User: The target is a HIT family protein: MADCPICARGYPLDVLAEFPTTWVTGGIEAPLPGYACVVAKRHVTEPFELGEAERLAFWEDSMRAARALARLFNPRKMNYQIHGNSIPHLHMHLYPRYAGDPYEGRPISNEAQFQRTPQDLTRIGQSIRESSGPT

The starting minibinder is: SARLRRLKKKEKFFENIKKDLETNKGISAKKKKAAKKGSKEDKEAQESIELLQSGIKNVEKFIAAVRRKQ

The predicted pose of the binder on its target:
């Protein structure tokens, strides 16, 4: 808890959108165009530690964010990665994947290789907040 | 060399991303042309075009940087 930078601060950096049980984050630096991360508000290390309703909400918030990103950036595929090896607070990386990337289908790292503007981040966040469910 | 091959792969990757963004920008431009001027659809298409133009410019900067390293 106190060792978790998100818990110590009370919120993550670079919030794009906020839902009842999650934040969606993404800063100026990113590994790819359209990268975002979904962060659970409650500190758990594993997704199975969430109660059923919390797990469903976390998944739905992740899908809302991913759908908006896919619409905006038209990637070949979205990748969904949960790790937690460095920061043991549940978060899901959303990586748009493009043709010919240097990872050749392998899991992508969160190393920054791309910049975007504050205005881009505002527009991405707005699109995520306005995204509806699958219907 | 391995270094040069990696740089050329990175360049190709960003070029592919740029092409995808350009394609989506074209789709949004067609939506804008079909939309009634001033409508919600017109405004949403314009916002998409601007976001995609910004993304293309940023990718172009990365392509230029990768080329300079070669």
């Amino acid at each position: 808890m106190a060792d978790c930078p998100i818990c110590a601060r009370g919120y993550p950096l670079d919030v794009l959108a906020e839902f009842p049980t999650t934040w969606v984050t993404g800063g100026i630096e990113a590994p790819l165009p359209g990268y975002a991360c979904v962060v659970a508000k409650r500190h758990v290390t594993e997704p199975f530690e969430l109660g059923e309703a919390e797990r469903l909400a976390f998944w739905e918030d992740s899908m809302r964010a991913a759908r908006a990103l896919a619409r905006l950036f038209n990637p070949r595929k979205m990748n969904y990665q949960i790790h937690g090896n460095s920061i043991p607070h549940l978060h899901m990386h959303l990586y748009p994947r493009y043709a010919g990337d240097p990872y050749e289908g392998r899991p992508i790292s969160n190393e920054a290789q791309f910049q975007r503007t504050p205005q881009d981040l505002t527009r991405i966040g707005q699109s995520i907040r306005e995204s509806s469910g699958p219907t | 060399s391995a270094r040069l091959r990696r740089l050329k792969k990175k360049e190709k990757f960003f070029e592919n991303i740029k092409k995808d963004l350009e394609t989506n920008k074209g789709i949004s431009a067609k939506k804008k042309k079909a939309a009634k001027k001033g409508s919600k659809e017109d405004k949403e298409a314009q916002e998409s075009i601007e976001l995609l133009q910004s993304g293309i410019k940023n990718v172009e900067k990365f392509i230029a940087a990768v080329r300079r390293k070669q």

Model: All structures and binding effects here are computed predictions, not measurements.

User: Would D20→I in the binder help or hurt the interaction?

Model: It is predicted to help greatly. Binder D20 rests against target Y98; isoleucine keeps that contact and adds target D101. Removing a negative charge near that aspartate, while offering the tyrosine a nonpolar partner, plausibly explains the gain. Target F114 also trades binder V59 and F62 for F13 and F14. This mutant becomes the baseline.

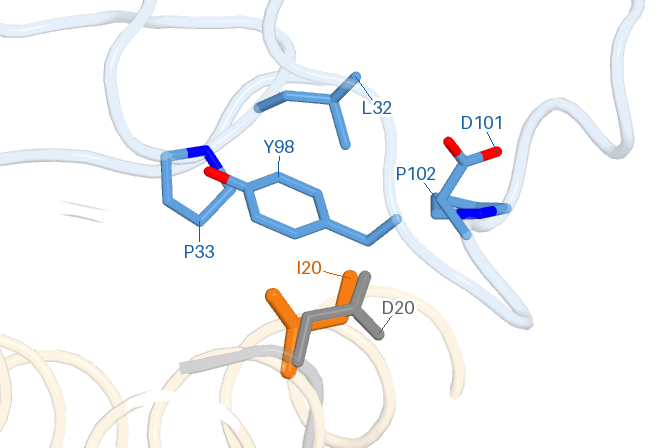
D20→I near target Y98 and D101, with the old binder overlaid on the new pose, the old side chain gray, the new orange and target residues blue. These views use one predicted model apiece and draw its polar contacts as dashes; the text follows the consensus of the predictions, so the two can differ.

User: Is complex formation favoured or disfavoured by E50→D?

Model: Neither, in the prediction, so the baseline stays. The shorter acid loses the salt bridge to target R123, suggesting that this pairing contributes little.

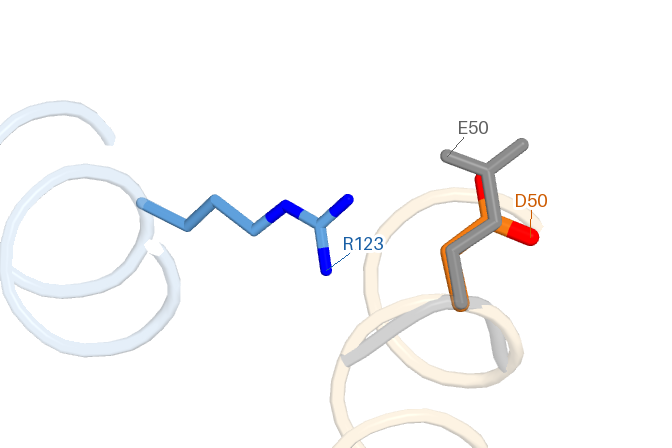
E50→D beside target R123.

User: Does the mutant with E50→Q and N58→M bind less well than the baseline?

Model: Yes, predicted binding is much weaker. Binder Q50 loses the salt bridge to target R123, while M58 touches target Q115 without asparagine's hydrogen bond to its backbone or contact with target T117. Since the bridge seems dispensable, N58→M is the likelier cause. Neither is kept.

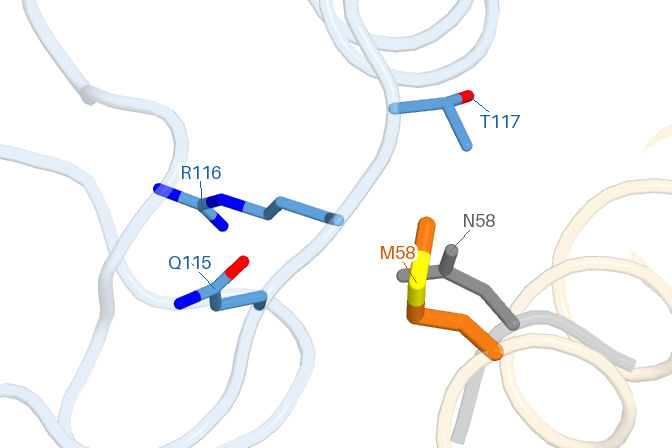
N58→M beside target Q115, R116 and T117.

User: Are S54→Y and G55→Y together expected to enhance or reduce affinity?

Model: They are expected to reduce it sharply, and are dropped. In the baseline, binder S54 hydrogen-bonds to target D120, with binder G55 close by. Two rigid rings may crowd this spot, but the mutant cannot be placed reliably, so its contacts are unknown.

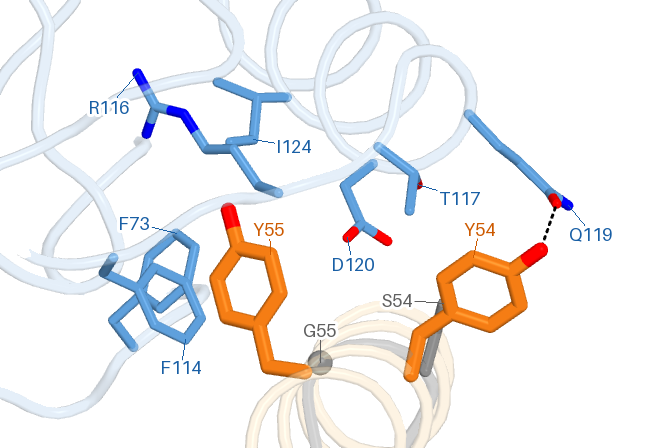
S54→Y and G55→Y with target F73, F114, R116 and D120.

User: Would K10→Y, F13→M and E47→D help or hurt?

Model: They are predicted to hurt badly, so the baseline stands. Binder F13 lies against target P102, Y103, A112, Q113 and F114, of which methionine retains only Q113. Binder D47 largely withdraws from target L72, and binder position 10 has no lasting contact either way. Losing the ring probably matters, though its effect is not isolated.

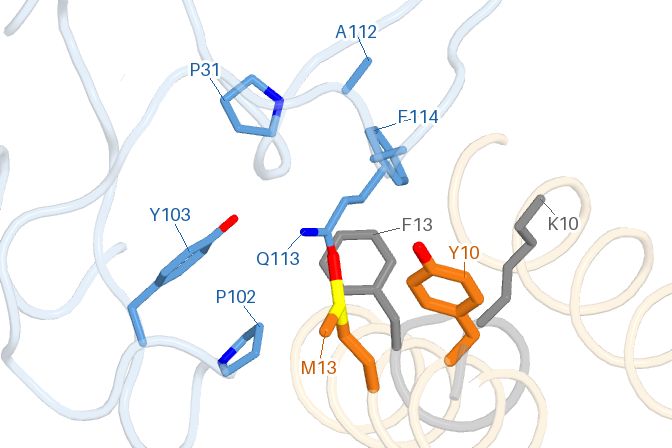
F13→M and K10→Y with target P102, Y103, Q113 and F114.

User: Do N16→G and G55→M favour or disfavour the complex?

Model: They favour it in the model, and both enter the baseline. Binder M55 reaches target F73, F114, R116 and D120, where glycine only grazes D120. A flexible, nonpolar chain seems to fill vacant space. Binder position 16 gives up only faint contacts with target G100 and P102.

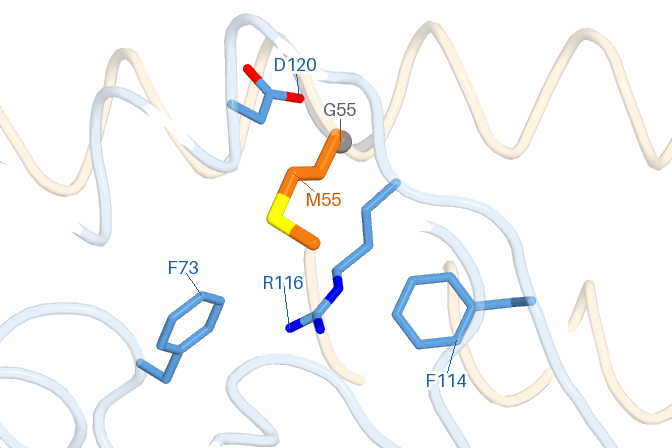
G55→M among target F73, F114, R116 and D120.

User: Does the mutant with L21→V, N24→D and F62→H bind less well?

Model: Yes, it is predicted to, and is set aside. Binder D24 gains a hydrogen bond to target Y98 but loses the one to target F73's backbone. Binder V21 and H62 still meet target P33 and Q115, respectively, while some packing on target F114, T117 and I124 disappears elsewhere. No single cause stands out.

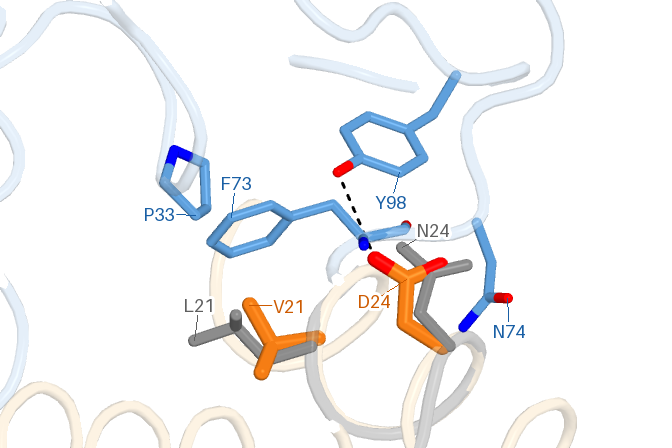
N24→D and L21→V with target P33, F73, N74 and Y98.

User: Should F14→L, K31→L and F62→Q enhance or reduce affinity?

Model: They are expected to enhance it, and all join the baseline. Binder Q62 stays against target Q115 and adds a hydrogen bond to its backbone, which phenylalanine's ring cannot make. Binder L14 preserves contact with target F114, while binder L31 forfeits a hydrogen bond to target N74. Binder K10 also bonds to target Q113's backbone. The new bonds may explain the gain, but the credit belongs to the set.

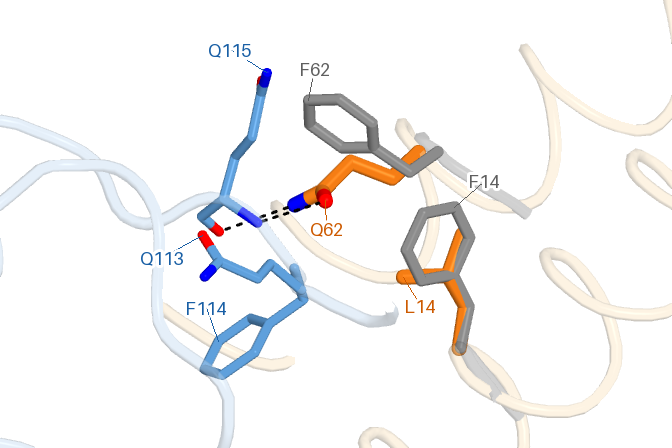
F62→Q and F14→L beside target Q113, F114 and Q115.

User: Would L31→T help or hurt?

Model: Neither, really, by prediction. Leucine only brushes target N74 and threonine finds no stable partner, so little seems at stake. The baseline keeps L31.

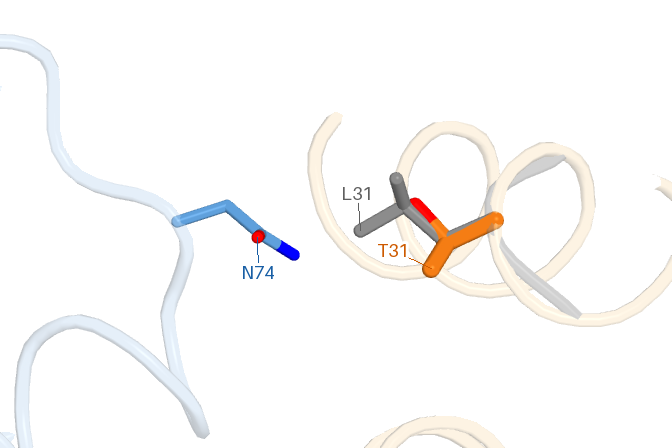
L31→T near target N74.

User: Is complex formation favoured or disfavoured by I17→V, N24→V and L31→Y?

Model: Neither; modelled formation is about the same, and none is kept. Binder V17 loses target P33 but holds F114, and binder Y31 remains peripheral. Binder V24 preserves contact with target F73, N74 and Y98, including a main-chain hydrogen bond to N74, which may explain the tolerance.

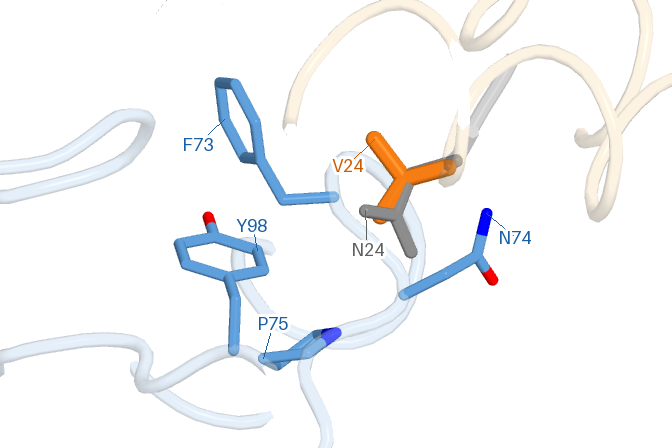
N24→V among target F73, N74, P75 and Y98.

User: Does the G16→N mutant bind less well than the baseline?

Model: No, about as well in the prediction, so G16 stays. Restoring asparagine adds a hydrogen bond to target G100's backbone and contact with target P102, without evident benefit. This points to G55→M as the source of the earlier paired gain.

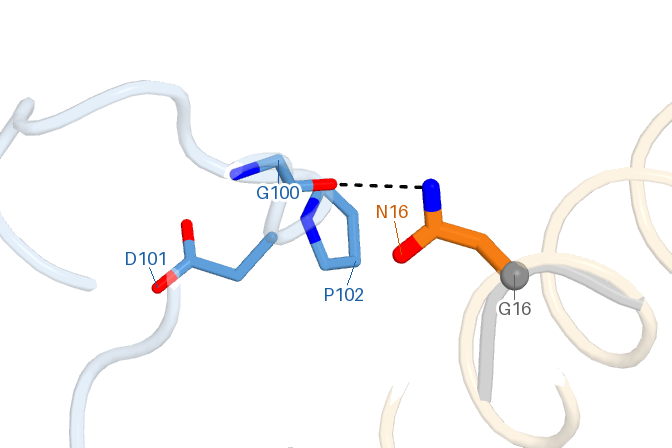
G16→N beside target G100, D101 and P102.

User: Are K40→Q, L51→Q and Q62→Y expected to enhance or reduce affinity?

Model: A large reduction is expected, and all are dropped. Binder L51 nestles among target L72, F73, D120, R123 and I124. Glutamine hydrogen-bonds to D120 and R123 but abandons the nonpolar L72 and I124. Binder Y62 loses the bond to target Q115's backbone, so either change could be costly. Binder position 40 stays off the interface.

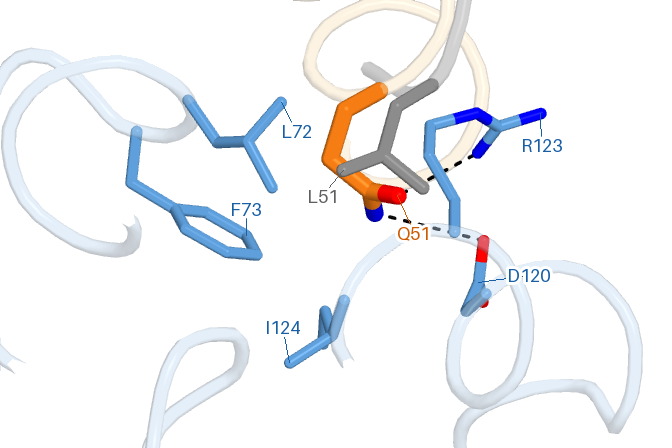
L51→Q among target L72, F73, D120, R123 and I124.

User: Would L21→V, L31→S and S54→D help or hurt?

Model: They are predicted to hurt, leaving the baseline unchanged. Binder D54 exchanges serine's hydrogen bond to target D120 for a salt bridge to target R123, and an acid so near D120 may be unwelcome. Binder S31 loses only a glancing contact. Binder V21 still touches target P33, but also appears in another weaker mutant and could share responsibility.

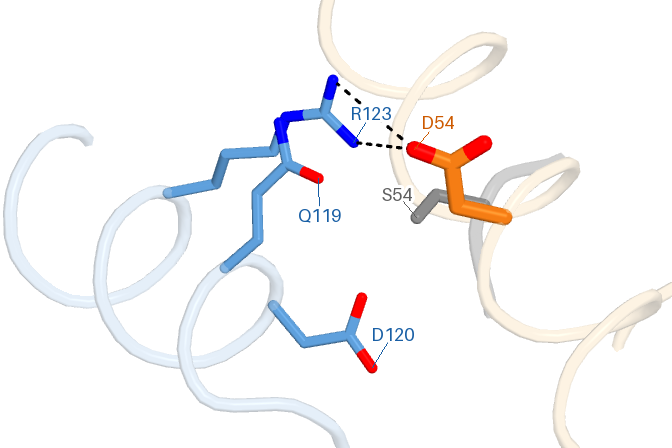
S54→D near target Q119, D120 and R123.

User: Do L21→I, M55→W and N58→D favour or disfavour the complex?

Model: They strongly disfavour it in the model, and none is kept. Binder D58 loses the bond to target Q115's backbone and brings negative charge near target D120. Binder W55 extends to target P33 and I124, yet contacts vanish elsewhere, hinting that its bulk shifts the binder. Binder I21 retains target P33. Repulsion, crowding or both could be responsible.

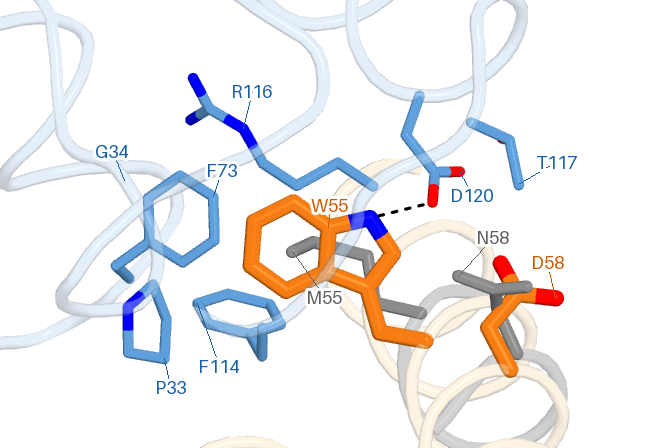
M55→W and N58→D with target P33, F73, F114 and D120.

User: Does the mutant with S28→D, L51→Y and Q62→L bind less well?

Model: Yes, far less well by prediction, so it is discarded. Its modelled placement is too uncertain to explain why. The substitutions put at risk binder S28's hydrogen bond to target N74, binder L51's nonpolar fit and binder Q62's bond to target Q115.

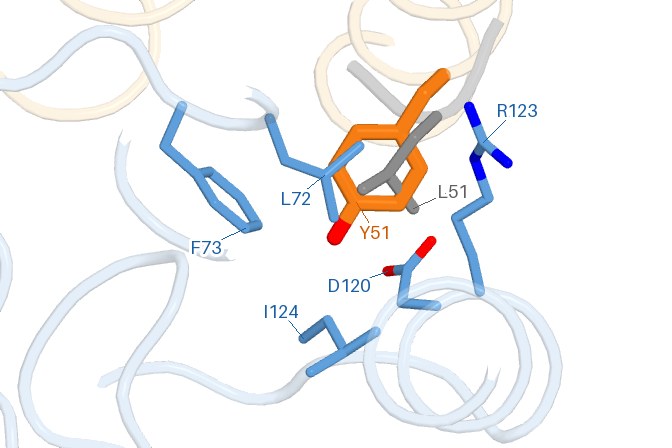
L51→Y with target L72, F73, D120, R123 and I124.

User: Should K9→Q, K30→E and L31→K enhance or reduce affinity?

Model: They are expected to do neither, and the baseline holds. Binder positions 9 and 30 have no persistent target partner before or after. Binder K31 regains its hydrogen bond to target N74 to little effect, suggesting that F14→L, F62→Q or both drive the gain they share with K31→L.

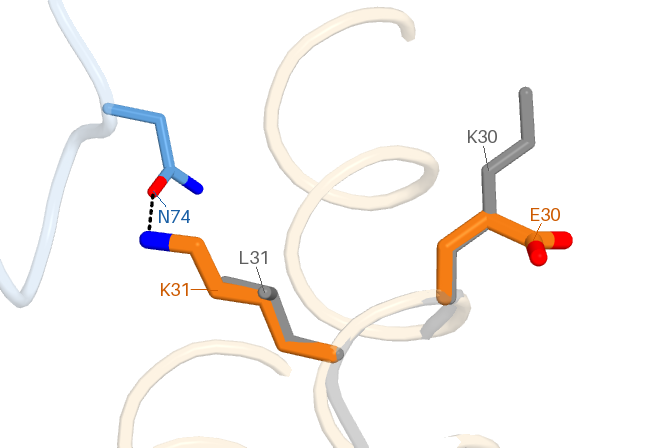
L31→K and K30→E with target N74.

User: Which design is best overall, and what does this target want?

Model: The best carries F14→L, N16→G, D20→I, K31→L, G55→M and F62→Q, and is predicted to bind far better than the start: SARLRRLKKKEKFLEGIKKILETNKGISAKLKKAAKKGSKEDKEAQESIELLQSMIKNVEKQIAAVRRKQ

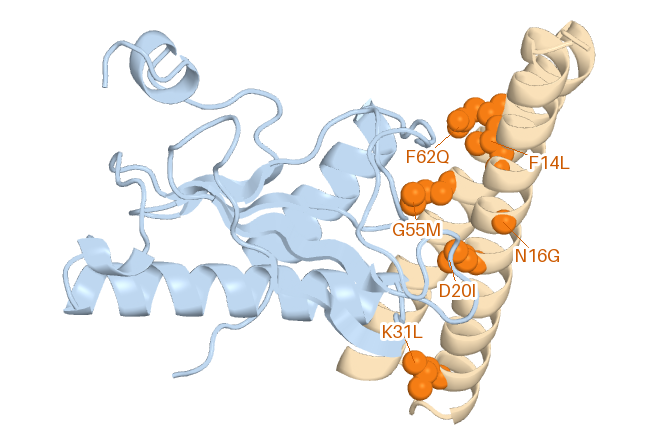
The final complex, with the target pale blue, the binder pale orange and side chains differing from the start as orange spheres.

On the binder's first helix, the predictions favour nonpolar isoleucine at 20, beside target Y98 and D101, and probably an aromatic ring at 13, against target P102 and F114. On the second, they favour leucine at 51 and flexible methionine at 55 around target F73, small polar serine at 54 for target D120, and neutral amides at 58 and 62 for target Q115's backbone. Most of these preferences are inferred from combined substitutions.

Binder positions 16 and 31 appear tolerant, as does shortening E50. The predictions argue against acids at 20, 54, 58 and possibly 24, a polar residue at 51, and bulky rings at 51, 54 or 55.